Nanobody variants against the protease Prp

The target was the ribosomal processing cysteine protease Prp from Clostridiaceae.

Target sequence: MIIIRVTRDQEKNIISYLVKGHADYAERGEDIVCASISILAQTAILALHEIAEIDIMYEVNDGHVFCKLPDDLSSDQREKARIILDTLYIGIKGTQGMYGRYIDLRDEEV

Starting nanobody (both chains numbered sequentially as shown): QVQLQESGGGLVQAGGSLRLSCAASGSIDEIILTGWYRQAPGKEREFVAAILRNGGTYYRDSVKGRFTISRDNAKNTVYLQMNSLKPEDTAVYYCAADVLTSDRLEHYWGQGTQVTVSS

Here is the predicted structure of the unmutated complex.
């Protein structure tokens, strides 16, 4: 089971996310569900850094991906972050539509 | 499951220094981020500084070069060294921890410590 938790602020903007666990869909190295979620989560980190120019707080290892936005973003950074993170969420929902029993996605509010 | 205790606040003149401490207890092995936030009267709580368990540090732009966050793993304590203090730094300072459990990210807050910088 891949556990995905998305934290939103009072305006419903994503401010942090956590991806943890393994899908157990196939053997490690052949698991397309794990690979799909992993590339989505890590691409969002890269885009936040390279496109939105945000100094994000993150931790990536074999067990999980953690990402948290600082709260002092400019208007431009905030808009870019919103687009990038909403795109991540859409991608996770699409993957869940195909492999739903392997993915536990939940939204949480601050 | 995690308790945070701040200390080190007080009254100081502009240009002075203070060191805040945040001692963590409980299920501390799962803390992935410890940080400091502050709230001045009539304003929203704002980020000040944070340290990841892997050692990465992050600062609000207005405090860069004046404040330093550090961690003593033996004491399970995170410090905020505040130098060149300004009246604008006056606020209640809160320690916060993000804790990675088996199935979620949990947020814990201390009770706050007052910092007052007189001109």
């Amino acid at each position: 089971m891949i556990i995905i938790r998305v934290t939103r602020d009072q305006e419903k903007n994503i401010i942090s996310y956590l991806v943890k666990g393994h899908a157990d869909y196939a053997e490690r190295g052949e698991d397309i569900v794990c690979a799909s979620i992993s590339i989505l989560a890590q691409t969002a980190i890269l885009a936040l850094h390279e496109i939105a120019e945000i100094d994000i707080m993150y931790e990536v290892n074999d067990g999980h991906v953690f990402c948290k936005l600082p709260d002092d973003l400019s208007s431009d950074q905030r808009e870019k972050a919103r687009i990038i993170l909403d795109t991540l969420y859409i991608g996770i929902k699409g993957t869940q539509g195909m492999y739903g029993r392997y993915i536990d996605l939940r939204d949480e509010e601050v | 499951q995690v308790q945070l205790q701040e200390s080190g606040g007080g009254l100081v003149q502009a240009g002075g220094s203070l060191r805040l401490s945040c001692a963590a207890s409980g299920s501390i092995d799962e803390i992935i981020l410890t940080g400091w936030y502050r709230q001045a009267p009539g304003k929203e709580r704002e980020f000040v500084a944070a340290i990841l368990r892997n050692g990465g540090t992050y600062y609000r732009d207005s405090v860069k070069g004046r404040f330093t966050i550090s961690r003593d793993n033996a004491k399970n304590t995170v410090y905020l060294q505040m130098n060149s203090l300004k009246p604008e730094d006056t606020a209640v300072y809160y320690c916060a921890a993000d804790v990675l459990t088996s199935d979620r990210l949990e947020h814990y807050w201390g009770q706050g410590t007052q910092v007052t910088v007189s001109s």

All structures and effects described here came from computation, and none was measured experimentally.

Candidate 1. Ile32Tyr changed a CDR1 residue that rested on target Phe66. The mutation was predicted to strengthen binding greatly, and this became the working design. Tyrosine kept Phe66, reached target Leu18 and His64, and hydrogen-bonded to the histidine. Its broad ring probably covered this largely nonpolar patch more fully.

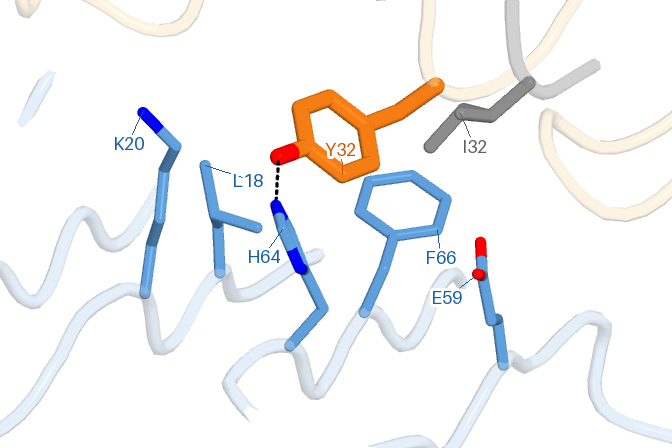
Ile32Tyr, with the old side chain gray, the new one orange, and target residues including Leu18, His64 and Phe66 blue. The close-ups each come from a single predicted structure, whose polar contacts are dashed; some don't hold up in repeat predictions, and the text doesn't count them.

Candidate 2. Tyr32Trp + Arg104Gln + Leu105Phe altered that tyrosine, a CDR3 arginine paired with target Glu108, and a leucine against target Arg5 and Thr7. The change hurt predicted binding. Both new rings found packing partners, but the His64 hydrogen bond and Glu108 salt bridge disappeared. No single mutation could be blamed.

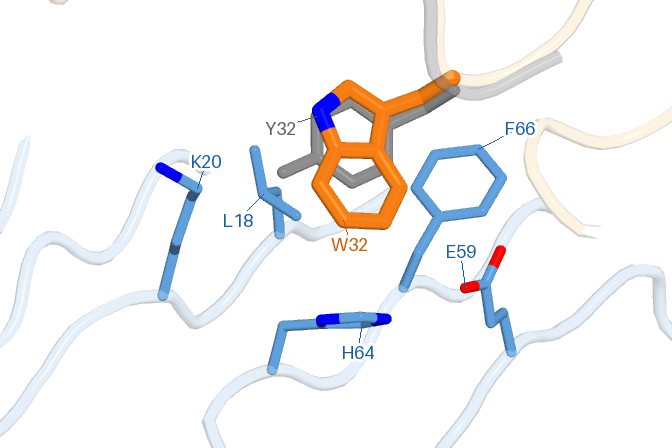
Tyr32Trp beside target Leu18, Lys20, His64 and Phe66.

Candidate 3. Asn54Ser shortened a CDR2 residue touching target Glu59. The modelled variant bound about as favorably as the working design and was not kept. Serine hydrogen-bonded to Glu59 while binder Arg53 lost its salt bridge there, possibly an even trade.

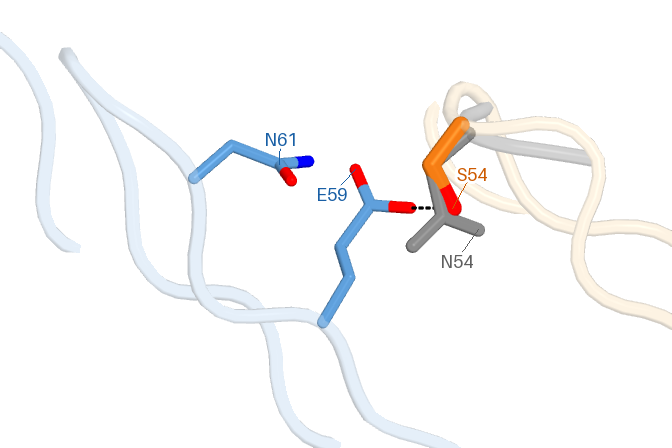
Asn54Ser near target Glu59 and Asn61.

Candidate 4. Leu33Gln replaced a CDR1 leucine nestled among target Met57, Phe66 and Lys68. Set against the working design, its computed binding was inferior. The nanobody adopted a different pose, with glutamine hydrogen-bonding to the backbone of target Tyr58. A polar amide probably suited the original hydrophobic site poorly.

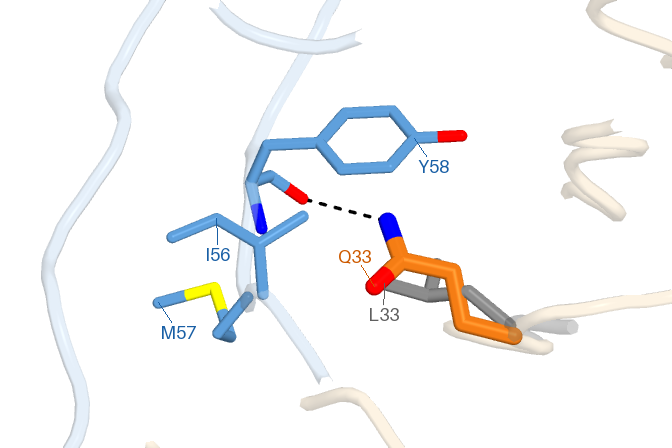
Leu33Gln near target Ile56, Met57 and Tyr58, with the old binder laid onto the new pose.

Candidate 5. Leu52Trp + Arg53Lys changed CDR2, where leucine contacted target Met57, Tyr58 and Phe66, and arginine touched target His64 and paired with Glu59. The pair was expected to weaken binding greatly. Tryptophan retained the leucine's partners, while lysine made little contact. Either the added bulk or the lost arginine contacts could have contributed.

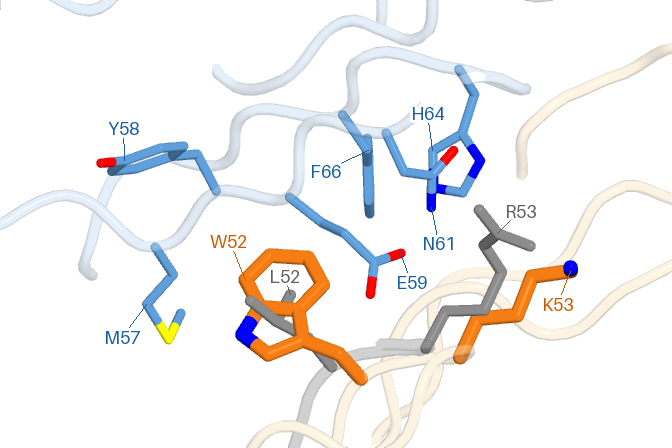
Leu52Trp + Arg53Lys among target Met57, Tyr58, Glu59, His64 and Phe66.

Candidate 6. Tyr32Val + Asn54Lys + Asp98Glu replaced the ring on target Leu18, His64 and Phe66, the asparagine on target Glu59, and a CDR3 aspartate paired with target Lys68. The change badly hurt predicted binding. No reliable pose emerged, so contacts could not explain the loss.

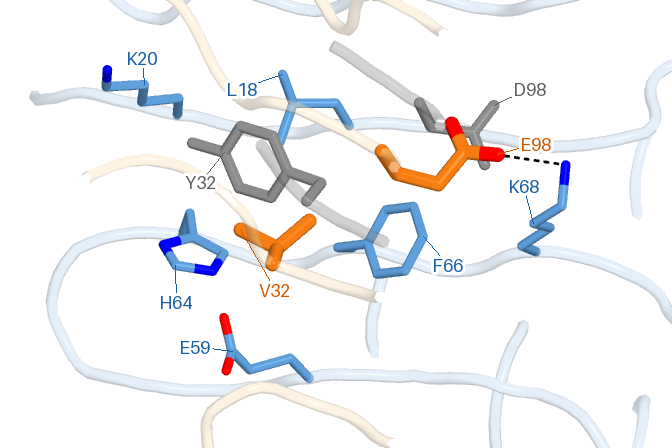
Tyr32Val + Asp98Glu with target Leu18, His64, Phe66 and Lys68.

Candidate 7. Tyr58Leu changed the binder's CDR2 tyrosine lying against target Met57. In the modelled complex, the variant bound less favorably than the working design. Leucine still touched Met57, and the contacts left the difference unexplained.

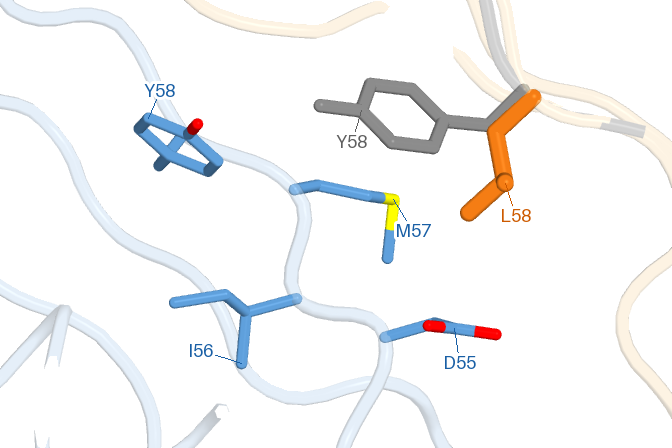
Binder Tyr58Leu beside target Asp55, Ile56, Met57 and Tyr58.

Candidate 8. Leu105Glu put a charge where CDR3 leaned on target Arg5 and Thr7. Its computed binding was far inferior to the working design's. The nanobody could not be placed with confidence. Despite the nearby arginine, this site seemed to prefer nonpolar packing to a carboxylate.

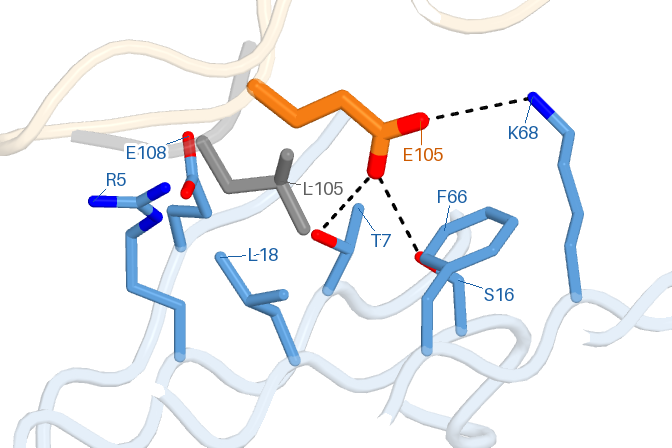
Leu105Glu with target Arg5, Thr7, Leu18 and Phe66.

Candidate 9. Arg53Asn removed the arginine that touched target His64 and formed a salt bridge with Glu59. It was predicted to leave binding about unchanged and was set aside. The new residue's backbone hydrogen-bonded to Glu59, and the salt bridge appeared dispensable.

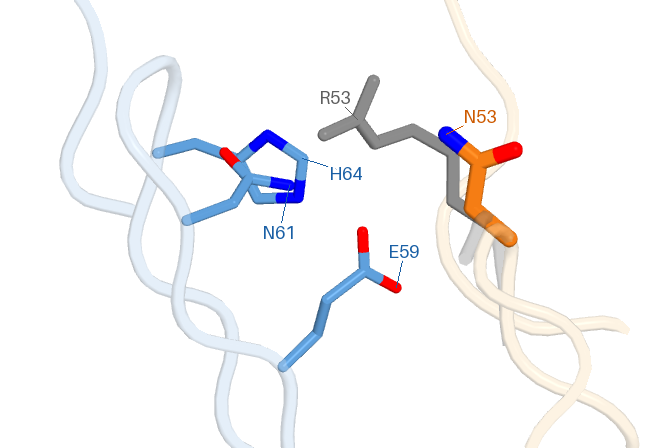
Arg53Asn near target Glu59, Asn61 and His64.

Candidate 10. Asn54Ser + Val99Ala + Leu100Phe changed the asparagine on target Glu59, a CDR3 valine without steady contact, and a leucine on target Leu18. The combination helped predicted binding and became the working design. Phenylalanine spanned target Ile3, Leu18 and Lys20, serine hydrogen-bonded to Glu59, and binder Glu30 paired with Lys20. Since serine alone had been neutral, the ring was a plausible contributor, though it was never isolated.

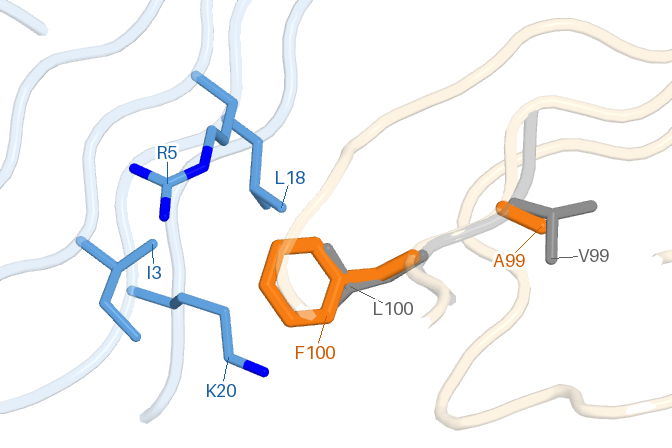
Val99Ala + Leu100Phe near target Ile3, Arg5, Leu18 and Lys20.

Candidate 11. Leu52His + Leu105Tyr replaced one leucine on target Tyr58, Glu59 and Phe66 and another on target Arg5, Thr7 and Leu18. The modelled variant bound far less favorably than the working design. It had no dependable pose, and one or both of the more polar rings may have fitted poorly.

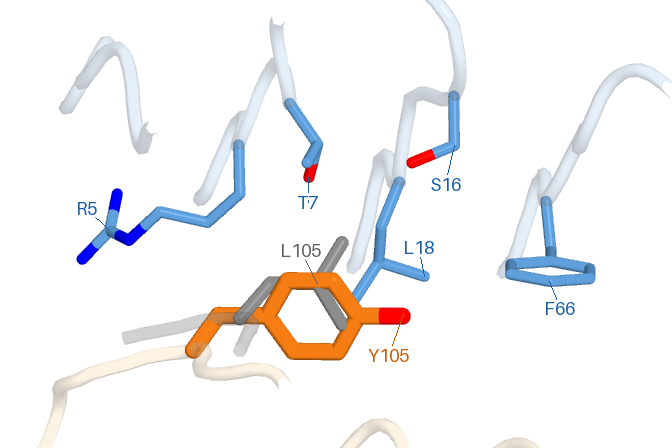
Leu105Tyr with target Arg5, Thr7, Leu18 and Phe66.

Candidate 12. Arg53Tyr + Glu106Arg changed an arginine that by now only grazed target Glu59 and His64, and a CDR3 glutamate without steady contact. Computed binding was superior, and this became the working design. Tyrosine settled against His64, and binder Ser54 hydrogen-bonded to target Asn61. Binder Arg106 found no steady partner, but a longer-range charge effect remained possible, so neither mutation could be credited alone.

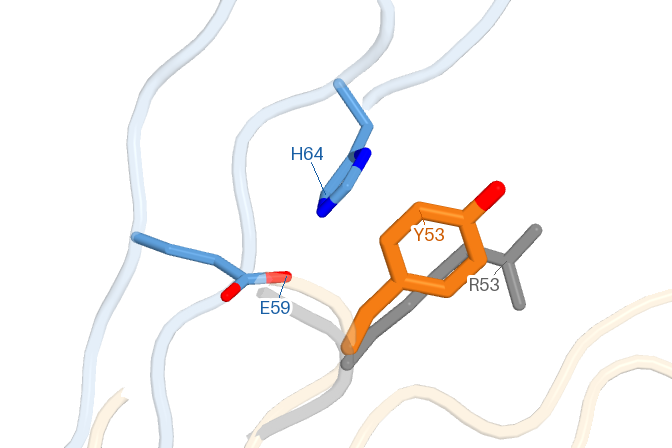
Arg53Tyr beside target Glu59 and His64.

Candidate 13. Glu30Tyr replaced the CDR1 glutamate paired with target Lys20. It was expected to weaken binding. The new tyrosine touched target His64, while binder Tyr53 lost that contact. The design had apparently given up a salt bridge for packing it already had.

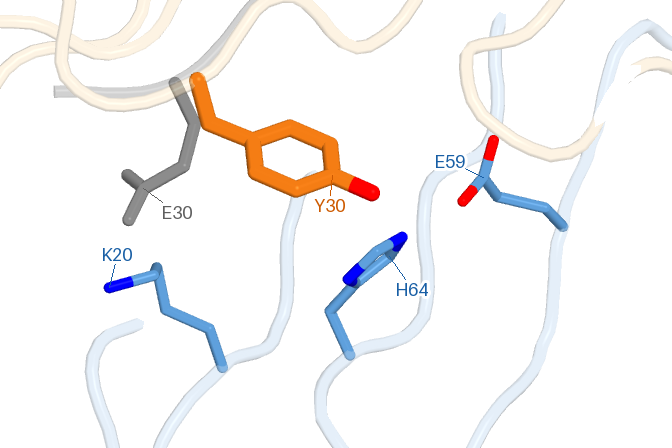
Glu30Tyr near target Lys20, Glu59 and His64.

Candidate 14. Tyr53Leu removed the CDR2 ring resting on target His64. The change was roughly neutral for predicted binding and was not adopted. Leucine hardly reached the target, suggesting that the ring's packing mattered little. Binder Glu30 also lost its salt bridge here, so that loss alone probably did not explain candidate 13.

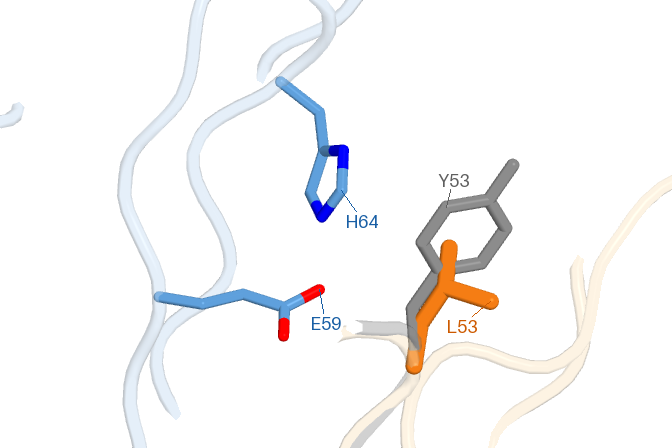
Tyr53Leu beside target Glu59 and His64.

Candidate 15. Asp98Asn neutralized the aspartate that touched target Phe66 and paired with Lys68. The modelled variant bound about as favorably as the working design, which was retained. Asparagine stayed on Phe66 and hydrogen-bonded to Lys68, so an uncharged polar partner seemed sufficient.

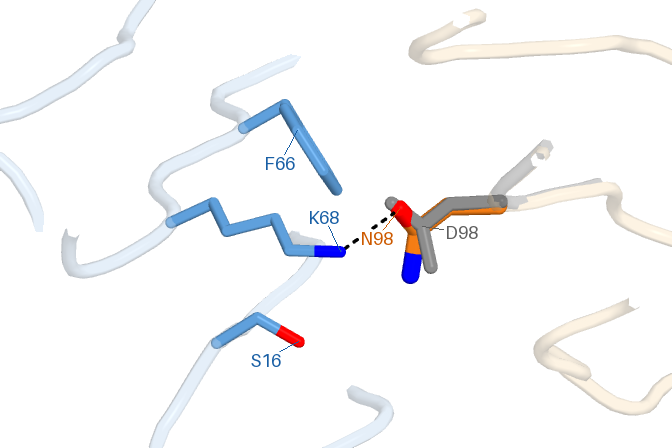
Asp98Asn near target Ser16, Phe66 and Lys68.

Candidate 16. Tyr53Ser + Tyr58Met + Phe100Asp replaced rings lying, respectively, on target His64, Met57, and the Ile3, Leu18 and Lys20 patch. Computed binding was far inferior to the working design's. Serine hydrogen-bonded to target Glu59, methionine lost the hydrogen bond to target Tyr58's backbone, and aspartate paired with Lys20 but left Ile3. The new polar contacts probably failed to repay the lost aromatic packing.

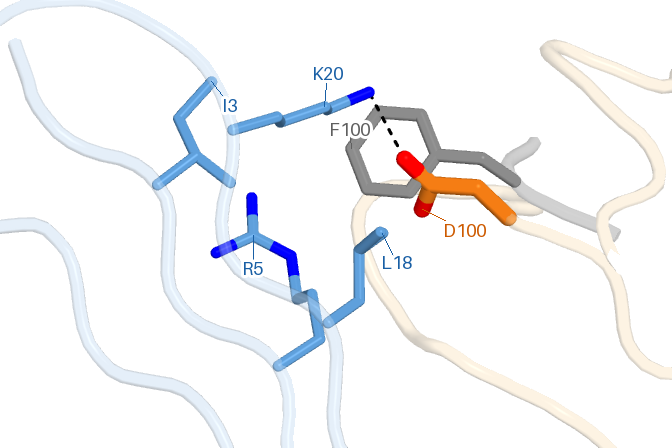
Phe100Asp beside target Ile3, Arg5, Leu18 and Lys20.

Candidate 17. Tyr32Glu + Arg104Lys changed the ring on target Leu18, His64 and Phe66 and the arginine paired with target Glu108. The pair was predicted to weaken binding sharply. Glutamate hydrogen-bonded to His64 but lay against Leu18 and Phe66, and lysine touched Glu108 without a salt bridge. Charge on a hydrophobic patch and the lost pairing were both plausible costs.

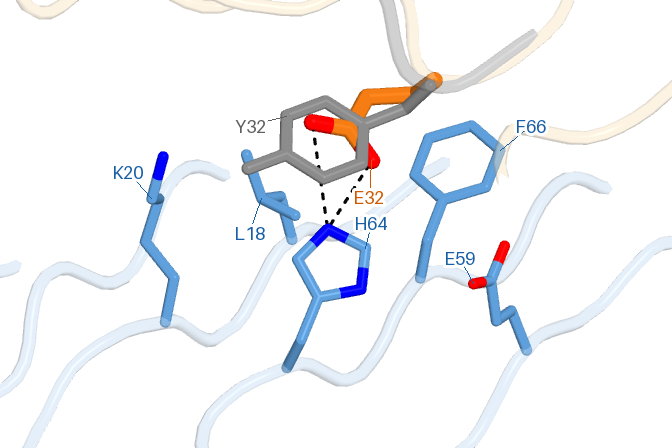
Tyr32Glu among target Leu18, His64 and Phe66.

Candidate 18. Ala50Lys lengthened a CDR2 residue that scarcely reached target Met57. The change severely hurt predicted binding. Lysine lay along Met57 and paired with target Asp71, but binder Phe47 lost Met57 and other CDR2 contacts shifted. The long, charged chain may have crowded its neighbors.

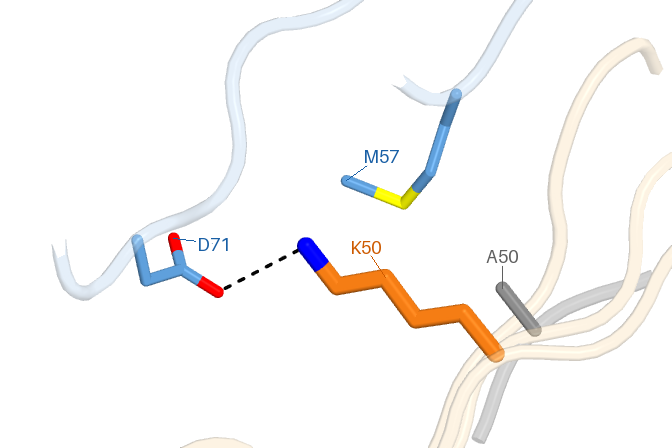
Ala50Lys near target Met57 and Asp71.

Candidate 19. Leu52Lys + Tyr53His + Tyr58Trp altered the leucine on target Tyr58, Glu59 and Phe66 and the tyrosines on target His64 and Met57. The modelled variant bound less favorably than the working design. Lysine and tryptophan hydrogen-bonded to the target backbone, but lysine left Phe66 and histidine made little contact. Lost packing was a possible cause.

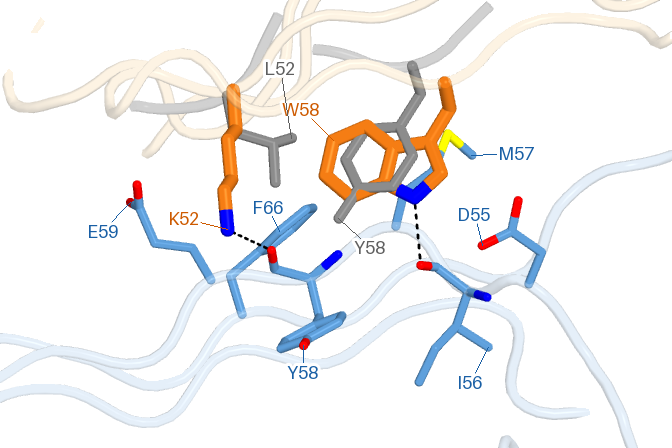
Leu52Lys + Tyr58Trp beside target Ile56, Met57, Tyr58, Glu59 and Phe66.

The best design overall was candidate 12, carrying Ile32Tyr + Arg53Tyr + Asn54Ser + Val99Ala + Leu100Phe + Glu106Arg. Its predicted binding was far better than the starting nanobody's, and its interface was modelled with confidence.

Final sequence: QVQLQESGGGLVQAGGSLRLSCAASGSIDEIYLTGWYRQAPGKEREFVAAILYSGGTYYRDSVKGRFTISRDNAKNTVYLQMNSLKPEDTAVYYCAADAFTSDRLRHYWGQGTQVTVSS

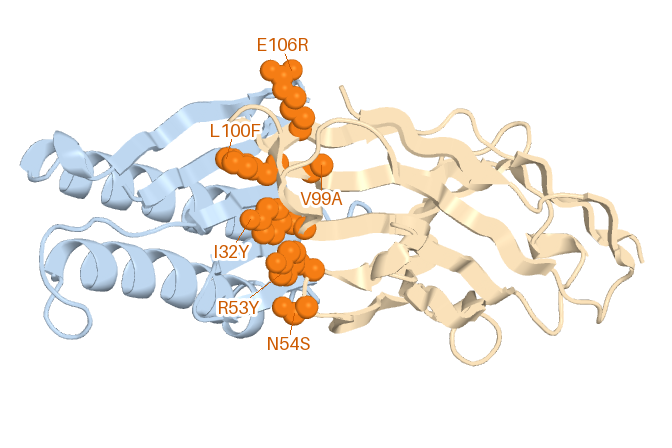
The final complex, with the target pale blue, the binder pale orange, and side chains differing from the start as orange spheres.

The predictions favored a binder that covered the nonpolar face of the target's strands around Leu18, Met57 and Phe66. On the binder, Tyr32 gave the clearest gain, and single mutations supported keeping hydrophobic Leu33 and Leu105, aromatic Tyr58, small Ala50 and acidic Glu30. Support for Phe100, Leu52 and Arg104 came only from combined mutations. Binder position 98 accepted aspartate or asparagine opposite target Lys68, position 54 accepted asparagine or serine, and position 53 was fairly tolerant.

The predictions disfavored glutamine at binder position 33 and charges at 50 and 105, as well as combinations that placed a charge at 32, 52 or 100. New salt bridges did not rescue variants that disturbed the hydrophobic packing.